The antibody covers a largely acidic surface of a bacterial acyl carrier protein, where helices and loops present glutamates and an aspartate alongside a phenylalanine, a tyrosine and a serine. Every structure and outcome here comes from computational prediction, and no binding has been measured. Residues are numbered sequentially along each chain, not by an antibody convention.

Target: MSAPEEIEQWVGRTCGDLGLSVVDGATDFFEIGGTSLTATRLIARAEERFGVDALPPEDLYERSTIHQIAETIAKHRGDIAE

Starting Fv: VH: QVQLQESGPGLVKPSETLSLTCTVSGFSVDGLGWHWVRQAPGKGLEWLGVIFFGDGKRYNTPFTSRLTISVDTSKNQFSLKLSSVTAADTAVYYCARRLGPYSDHWGQGTLVTVSS VL: EIVLTQSPDFQSVTPKEKVTITCRASQSVGNNLHWYQQKPDQSPKLLIKHASTLLSGIPSRFSGSGSGTDFTLTINSLEAEDAATYYCQQQNSGTLTFGQGTKLEIK

Computed backbone of the complex, before any changes:
């Protein structure tokens, strides 16, 4: 499994641990009940796992599907080009 | 059911500050992001700016020196202040809820006219 | 800033016809492109999110397609209540922008 695929799986599981029902990478975090509180928790867990600024708040708000969130984290690590 | 309602003066004199409030019901104002969009008569939609996560903000570039968006959680409201207005600021002003990159609930809109 | 250019600006249409509206982005927005309907004297209403996902309660005659820079909104078998102005919108990075709008009028 590639590093971007591992990150996407991690995002989905982490959203599930926060009480959100993720179906796939096209699932939108806010559509399924994500809020500022769960967004803050997701950001904190992403920083804990992938480093400071792994998931900037503005990027989460603007690119909010599970796949897009994983892309933001992957770009932080240098796993994919911008 | 989430509802948004704009309120404020419908007439503002040139050079003064346009001030509007959006009252949110059915959802906590600190739970998501909120933005203002305006529409000059006969024209398209123009984004003004957004507030999210309590104090995260992004303003459209032409408005960065004149625009302030803020939240009052005790009243479940967010607000717009646009300083130094001219006739070009005459528009219908909408408040709306952001679900990330898009808006699912909109207020009815309120016409603000800038005139002497 | 990402500019969204819609085509056409205006279209006079007959009920039951297929209508296609296009939106072109000046830079790739992936699928971060959304469509709104605004009827006369009403606020905008979200129709389609993420290029192609139809919102609950929106008639199935509406569909969206495209990715990257080229997007379309299609109305299969137009109805009279579809007379409105349609806007595409993006916020893939930075400033949120709308297309200039496409006004549909019933002939």
């Amino acid at each position: 499994m590639s590093a971007p695929e591992e990150i996407e799986q991690w995002v989905g599981r982490t959203c599930g641990d926060l009480g959100l029902s993720v179906v796939d990478g096209a699932t939108d975090f806010f559509e399924i009940g994500g809020t500022s509180l769960t967004a803050t928790r997701l950001i904190a867990r992403a920083e804990e796992r992938f480093g400071v600024d792994a998931l900037p708040p503005e990027d989460l708000y603007e690119r909010s599907t599970i796949h897009q969130i994983a892309e933001t984290i992957a770009k932080h690590r240098g796993d994919i080009a911008e | 059911q989430v509802q948004l309602q704009e309120s404020g003066p419908g007439l503002v004199k040139p050079s003064e500050t346009l001030s509007l409030t959006c009252t949110v019901s059915g959802f906590s104002v600190d739970g998501l992001g909120w933005h203002w969009v305006r529409q000059a008569p006969g024209k398209g939609l123009e984004w003004l700016g957004v507030i999210f996560f309590g104090d995260g903000k992004r303003y459209n570039t032409p408005f960065t020196s004149r625009l302030t968006i803020s939240v009052d959680t005790s009243k479940n409201q967010f607000s717009l202040k646009l300083s130094s207005v001219t006739a070009a600021d005459t528009a219908v002003y909408y408040c709306a809820r952001r679900l990330g990159p898009y808006s699912d609930h909109w207020g009815q809109g309120t016409l603000v006219t800038v005139s002497s | 800033e990402i500019v969204l250019t819609q085509s056409p600006d205006f279209q006079s249409v007959t009920p039951k016809e297929k209508v296609t509206i296009t939106c072109r982005a000046s830079q790739s927005v992936g699928n971060n492109l959304h469509w709104y309907q605004q009827k006369p004297d009403q606020s905008p209403k979200l129709l389609i999110k993420h290029a192609s996902t139809l919102l609950s309660g929106i008639p199935s005659r509406f569909s969206g397609s495209g990715s990257g820079t080229d997007f379309t909104l299609t109305i299969n078998s137009l109805e009279a209540e579809d007379a409105a102005t349609y806007y595409c919108q993006q916020q893939n990075s930075g400033t949120l922008t709308f297309g200039q709008g496409t006004k549909l009028e019933i002939k």

At the start, CDR-H1 hydrogen-bonds through its backbone to target Ser36, CDR-H2 sets aromatic rings against target Tyr61, and CDR-H3 reaches target Phe30. Both chains engage target Glu62. Each step modifies the baseline, meaning the best design so far, and is carried forward only if it ranks better.

Step 1, heavy-chain Phe53→Trp with light-chain Gln91→His, ranks worse than the starting design. Phe53, in CDR-H2, nestles among target Ser36, Ala39, Ile43, Pro57 and Tyr61, while Gln91, in CDR-L3, rests against target Glu62. The variant has no reliable placement, so its contacts are unknown. The larger indole may fit poorly, but its effect cannot be separated from that of the histidine.

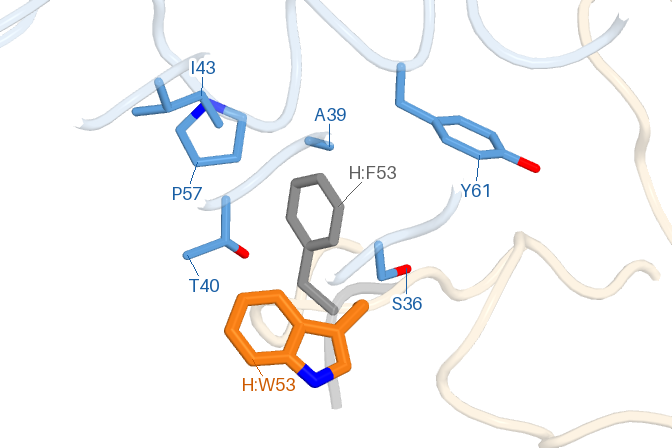
Heavy-chain Phe53→Trp near target Ser36, Ile43, Pro57 and Tyr61, with the old side chain in gray, the new one in orange and target residues in blue. Throughout, dashed lines are the polar contacts of just the one model drawn; some don't hold up in repeat predictions, and the text doesn't count them.

In step 2, heavy-chain Tyr102→Arg is strongly disfavored by the calculation. This CDR-H3 tyrosine only grazes target Glu31, with which an arginine could in principle pair, yet the complex becomes uncertain. So light a contact does not explain the loss; the ring may help to shape the loop.

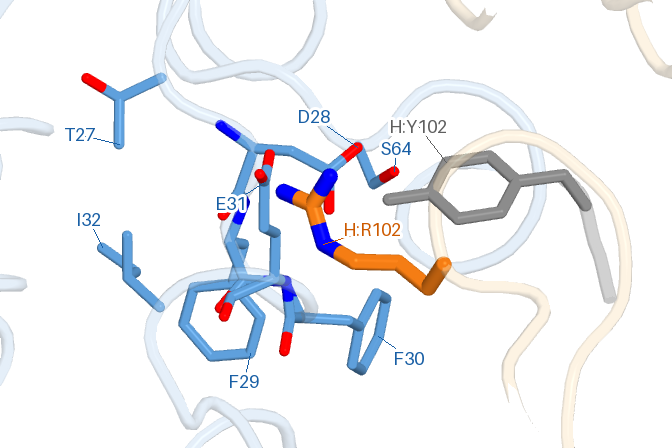
Heavy-chain Tyr102→Arg, superimposed on the earlier pose, near target Asp28, Phe30 and Glu31.

Step 3 combines heavy-chain Leu32→Met and Gly100→Val and is predicted to bind far worse. Leu32, in CDR-H1, lies against target Phe30 and hydrogen-bonds through its backbone to target Ser36. Gly100, in CDR-H3, skims target Phe30, Tyr61 and Ser64. No dependable arrangement emerges for the variant. Valine may crowd the loop, or flexible methionine may cover the phenyl ring less well.

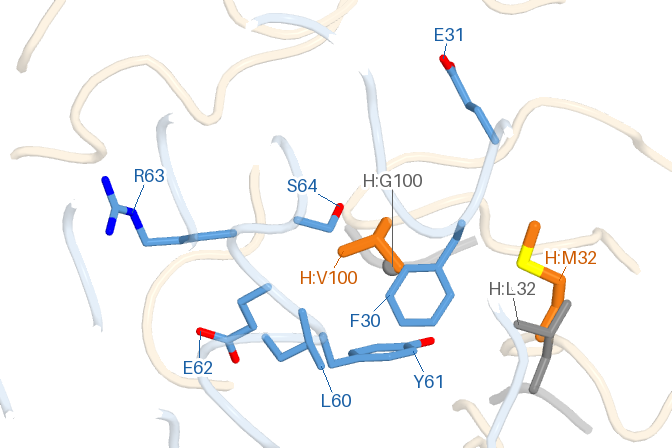
Heavy-chain Leu32→Met and Gly100→Val with target Phe30, Tyr61 and Ser64.

Heavy-chain Phe52→Arg and Tyr102→Arg, paired in step 4, rank far worse. Phe52, in CDR-H2, offers a nonpolar face to target Pro57, Glu58 and Tyr61, and neither arginine can be positioned with confidence. Because Tyr102→Arg is strongly disfavored alone, the result says little about position 52.

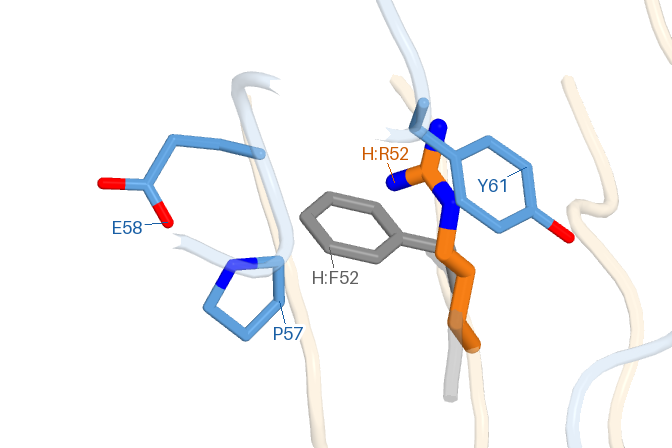
Heavy-chain Phe52→Arg, overlaid on the earlier pose, beside target Pro57, Glu58 and Tyr61.

With heavy-chain Leu32→Gly alone, the design of step 5 is expected to be a much weaker binder. Glycine removes the side chain that covers target Phe30, and the binding geometry is left unresolved. Lost hydrophobic packing is a likely cause, although a more flexible CDR-H1 could also hold target Ser36 less well.

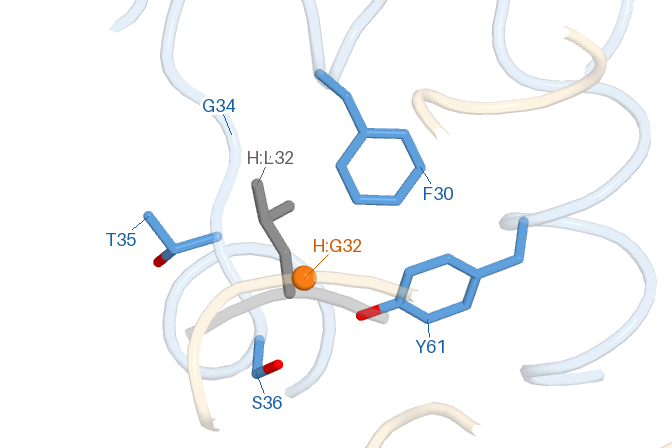
Heavy-chain Leu32→Gly among target Phe30, Ser36 and Tyr61.

The calculation strongly disfavors step 6, heavy-chain Leu99→Gln with light-chain Gln91→His. Leu99 meets target Phe30 from CDR-H3, and Gln91 adjoins target Glu62; the variant yields no trustworthy contacts. A polar amide plausibly suits the phenyl ring less than leucine does, but the histidine, also present in step 1, may contribute.

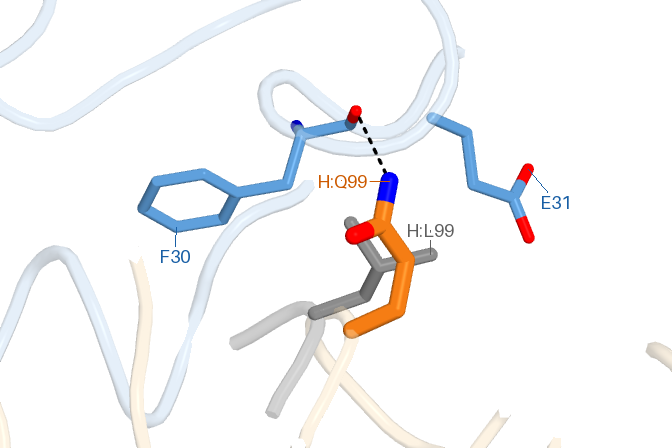
Heavy-chain Leu99→Gln next to target Phe30 and Glu31.

Step 7 introduces heavy-chain Phe53→Leu and light-chain His50→Asn, a pair predicted to be deleterious. It removes both the ring lying between target Ser36 and Tyr61 and the CDR-L2 imidazole that hydrogen-bonds to target Asp28. The smaller side chains may fall short of these partners, though the model is too uncertain to show it. The starting design remains the baseline.

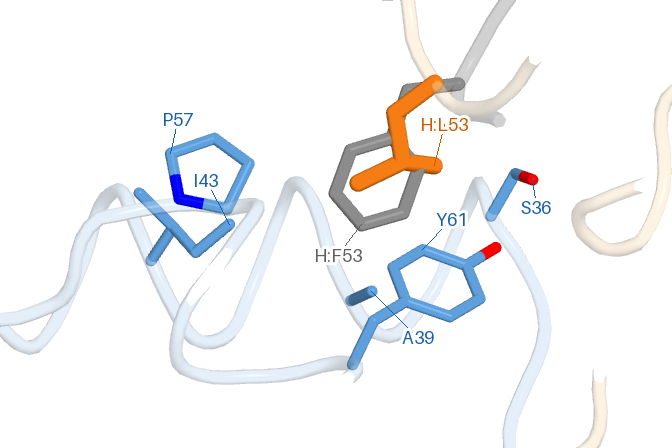
Heavy-chain Phe53→Leu with target Ser36, Ala39, Ile43, Pro57 and Tyr61.

In step 8, heavy-chain Gly56→Tyr with light-chain Ser93→Asn ranks better, and both replacements enter the baseline. Gly56, in CDR-H2, has no persistent target contact, whereas the tyrosine lies against target Glu58, Tyr61 and Glu62 and hydrogen-bonds to Glu62. A ring bearing a hydroxyl is well suited to such a mixed aromatic and acidic patch. Asn93, in CDR-L3, brushes target Glu62 as the serine does, and also just reaches target Arg63.

The antibody shifts as well. Heavy-chain Leu99 and light-chain His50 settle against target Glu31, and light-chain Gln91 gains a hydrogen bond to the target Glu62 backbone. In the heavy chain, Gly31 gives up part of its hydrogen bonding to target Ser36, Gly33 loses its bond to target Tyr61, and Phe52 leaves target Pro57. The tyrosine makes the more visible difference, but neither replacement is tested alone.

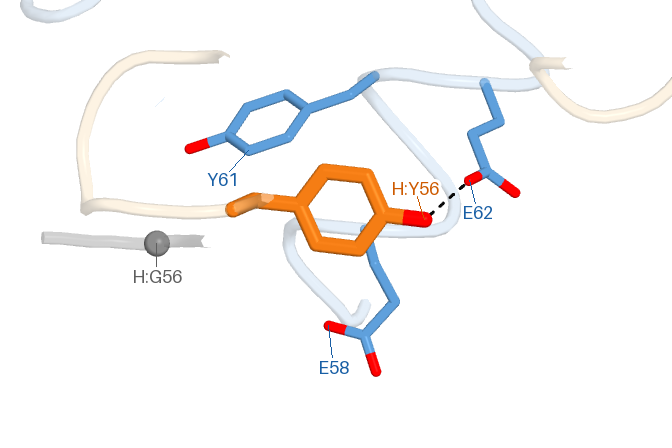
Heavy-chain Gly56→Tyr beside target Glu58, Tyr61 and Glu62.

Heavy-chain Gly54→Pro, in step 9, is predicted to be neutral and is not retained. Neither residue at this CDR-H2 position steadily engages the target. Elsewhere, heavy-chain Arg98 gains a hydrogen bond to the target Tyr61 backbone, while heavy-chain Phe53 loses its packing with target Ser36, Ala39 and Tyr61. These changes may offset each other.

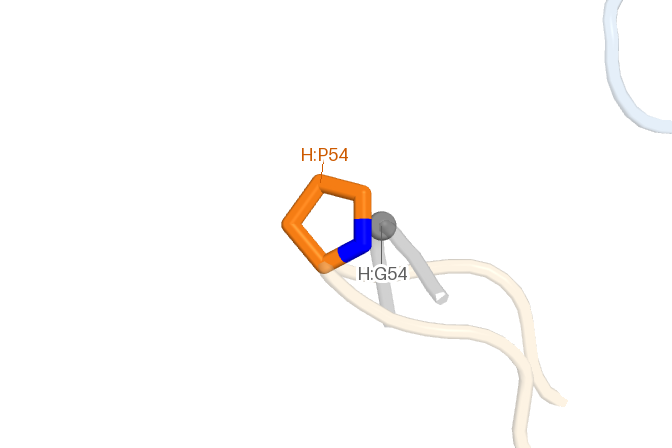
Heavy-chain Gly54→Pro, with no target residue near enough to be drawn.

Step 10, heavy-chain Phe27→Leu with light-chain Gly94→Ser, is predicted to bind much worse. In CDR-H1, the faint contact of Phe27 with target Thr35 disappears, and in CDR-L3 the serine, like the glycine, only skirts target Glu62. The larger changes are indirect: heavy-chain Leu32 comes off target Phe30, and light-chain Gln91 loses its bond to the target Glu62 backbone. One or both of the original residues may therefore help to position their neighbors.

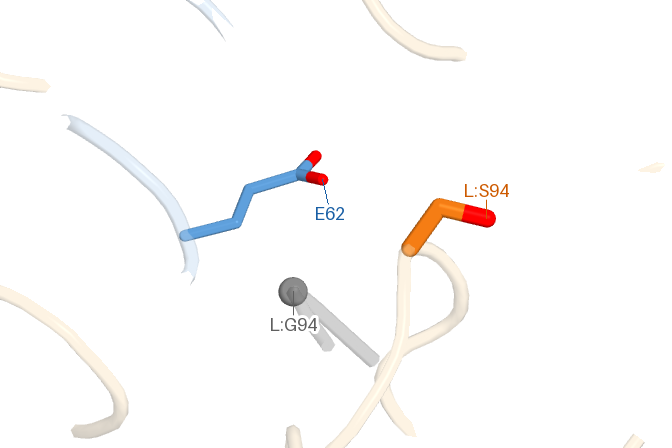
Light-chain Gly94→Ser next to target Glu62.

The calculation favors step 11, heavy-chain Gly31→Leu, which becomes the baseline. The leucine keeps the glycine's backbone-to-backbone hydrogen bond with target Ser36 and adds packing against the flanking Thr35 and Leu37. Heavy-chain Arg98 also gains a bond to the target Tyr61 backbone, while heavy-chain Phe53 leaves target Ala39. The benefit belongs to this single replacement, probably because it buries nonpolar surface around an existing hydrogen bond.

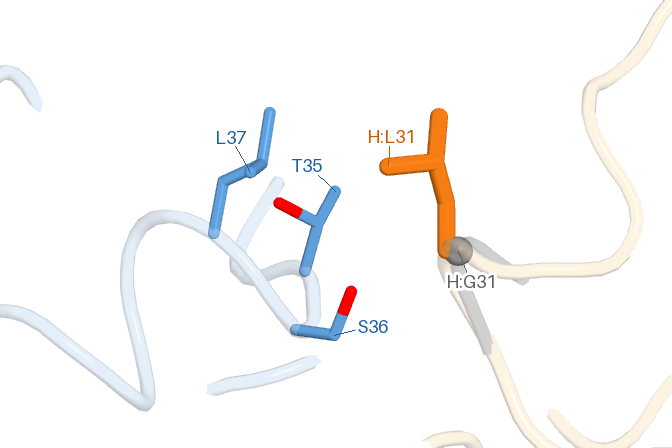
Heavy-chain Gly31→Leu alongside target Thr35, Ser36 and Leu37.

Step 12 pairs heavy-chain Leu31→Asp with heavy-chain Arg98→Asp and ranks far worse. It replaces the leucine covering target Thr35 and Leu37 and the CDR-H3 arginine bonded to the target Tyr61 backbone, and the antibody can no longer be placed reliably. Added negative charge may be unwelcome on an acidic surface, although the share of each aspartate is unknown.

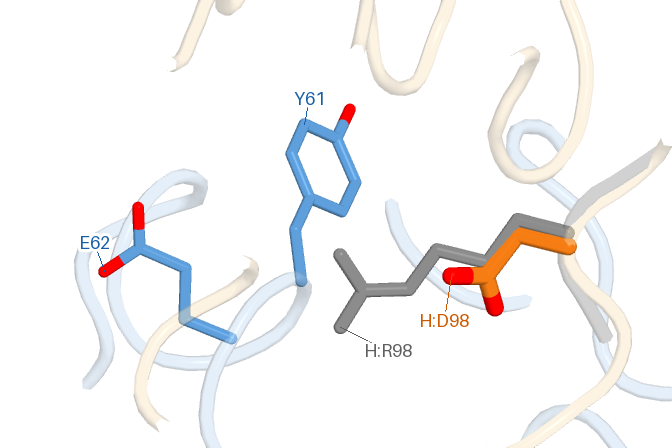
Heavy-chain Arg98→Asp, superimposed on the earlier pose, near target Tyr61 and Glu62.

Step 13 pairs heavy-chain Arg98→Asp with light-chain Gln91→Lys and is predicted to be beneficial, so both are carried forward. The hydrogen bonds of the old residues to the backbone of target Tyr61 and Glu62 are lost: Asp98 has no lasting target contact, and Lys91 only grazes Tyr61. Meanwhile, heavy-chain Pro101 comes to rest on target Asp28 and Glu31, as heavy-chain Leu99 withdraws from Glu31.

The contacts of the replaced residues do not explain the gain. The opposite charges may complement each other within the antibody and reposition CDR-H3, but this is conjecture. Comparison with step 12 shows that the same aspartate can belong to a better or a worse design, depending on what accompanies it.

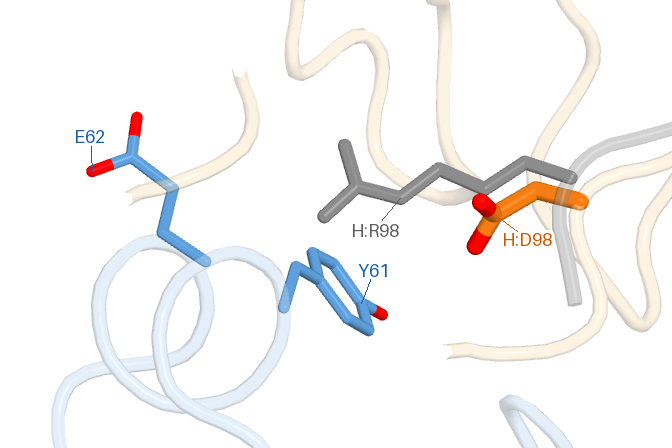
Heavy-chain Arg98→Asp with target Tyr61 and Glu62.

Heavy-chain Gly100→Leu, in step 14, is expected to give a far weaker binder. The glycine now passes lightly over target Asp28 and Phe30, and with leucine no well-defined complex is obtained. The position probably lacks room for a bulky side chain or needs a backbone conformation that glycine adopts readily, either of which would also fit step 3.

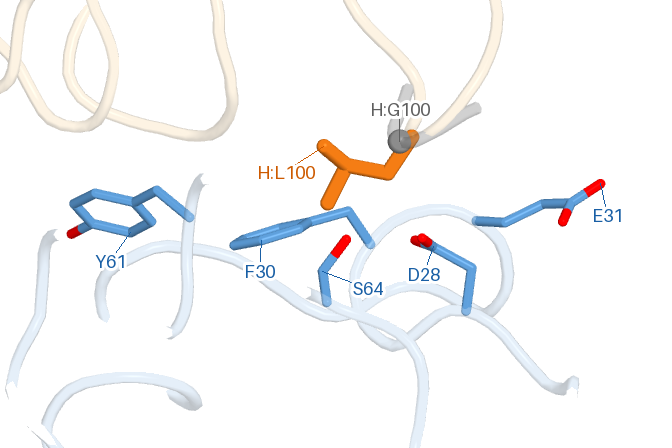
Heavy-chain Gly100→Leu, overlaid on the earlier pose, near target Asp28, Phe30 and Tyr61.

In step 15, heavy-chain Phe53→Arg and Gly100→Lys together are strongly disfavored. In the baseline, Phe53 leans on target Ser36 and Gly100 sits by target Asp28 and Phe30; where the new side chains lie is uncertain. Crowding at position 100 could account for the result, with loss of the aromatic ring a further possibility. Positive charge facing an acidic target is evidently not enough.

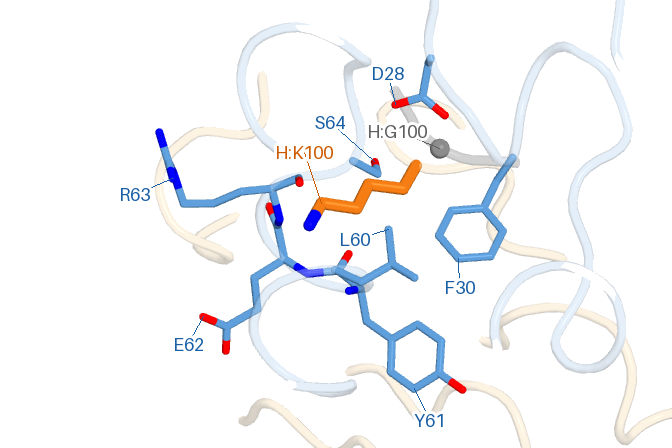
Heavy-chain Gly100→Lys, laid over the earlier pose, among target Asp28, Phe30, Tyr61 and Glu62.

Step 16, heavy-chain Asp30→Lys, ranks far worse. This CDR-H1 residue hydrogen-bonds to target Ser36 through its backbone, which lysine could also do, yet the variant has no dependable placement. The contacts offer no explanation, though the aspartate may stabilize the loop itself.

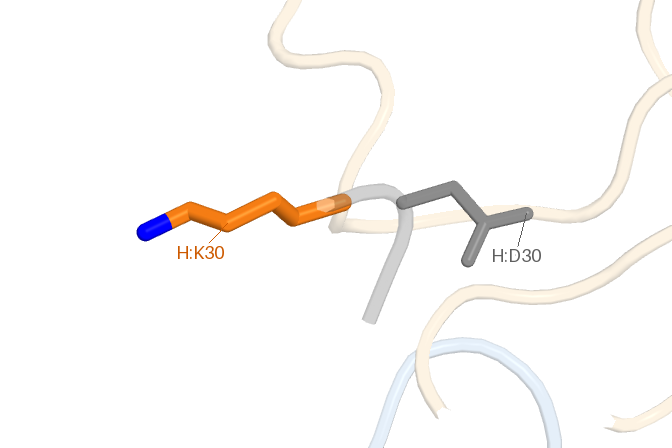
Heavy-chain Asp30→Lys, with no target residue close enough to appear.

For step 17, heavy-chain Leu31→Asp with Pro101→Thr in the same chain, the prediction is much worse binding. Asp31 lies against target Thr35 and Ser36 and hydrogen-bonds to the Ser36 backbone, but the leucine's backbone-to-backbone bond is gone. Thr101 scarcely reaches target Asp28, whereas proline covers both Asp28 and Glu31. Elsewhere in the heavy chain, Asp30 loses its bond to target Ser36, and Tyr56 loses its packing with target Tyr61 and its bond to target Glu62. New heavy-chain contacts, from Phe52 to target Glu58, Tyr56 to target Pro57 and Asp98 to target Tyr61, apparently do not compensate. Both designs with Asp31 fare poorly, although neither isolates it.

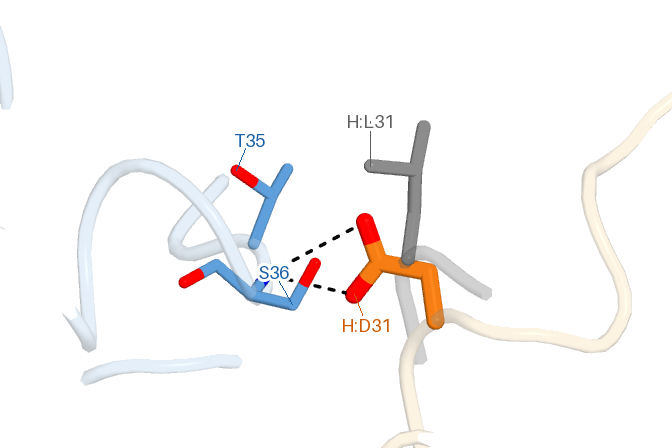
Heavy-chain Leu31→Asp beside target Thr35 and Ser36.

The best design overall is that of step 13, which ranks far better than the start and has a confidently modelled interface. It carries heavy-chain Gly31→Leu, Gly56→Tyr and Arg98→Asp, and light-chain Gln91→Lys and Ser93→Asn.

Final Fv: VH: QVQLQESGPGLVKPSETLSLTCTVSGFSVDLLGWHWVRQAPGKGLEWLGVIFFGDYKRYNTPFTSRLTISVDTSKNQFSLKLSSVTAADTAVYYCARDLGPYSDHWGQGTLVTVSS VL: EIVLTQSPDFQSVTPKEKVTITCRASQSVGNNLHWYQQKPDQSPKLLIKHASTLLSGIPSRFSGSGSGTDFTLTINSLEAEDAATYYCQQKNNGTLTFGQGTKLEIK

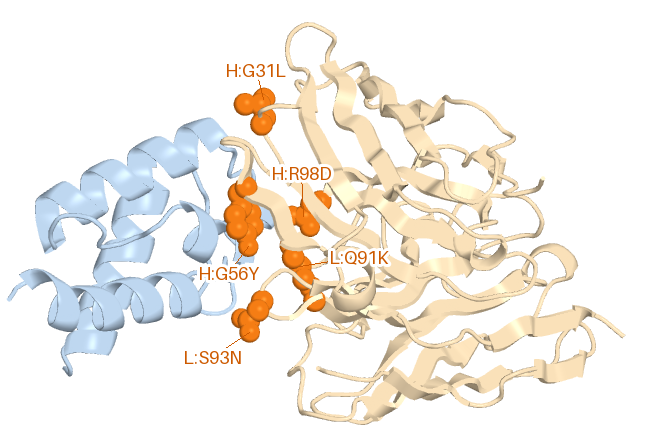
The final complex, with the target in pale blue, the antibody in pale orange and the side chains that differ from the start as orange spheres.

Against this target, the predictions favor nonpolar and aromatic packing supported by hydrogen bonds. Around target Thr35 and Ser36, they favor backbone hydrogen bonds from heavy-chain Asp30 and Leu31, with that leucine covering Thr35 and heavy-chain Leu32 covering target Phe30. The aromatic heavy-chain residues Phe53, Phe52 and Tyr56 span the target from Ser36 to Glu58, Tyr61 and Glu62. Target Glu62 is held by heavy-chain Tyr56, a salt bridge from heavy-chain Arg58 and the backbone of light-chain Gly94. Heavy-chain Pro101 covers target Asp28 and Glu31, while heavy-chain Tyr102 and light-chain His50 supply rings that both contact and hydrogen-bond to Glu31. Heavy-chain Asp98 and light-chain Lys91 are supported only as a pair.

The predictions most clearly disfavor, in the heavy chain, glycine at 32, bulk at 100, lysine at 30 and arginine at 102. On the weaker evidence of paired replacements, they also discourage aspartate at heavy-chain 31 and exchanging heavy-chain Phe53. They favor extending packing beside existing contacts over adding positive charge merely because the target is acidic.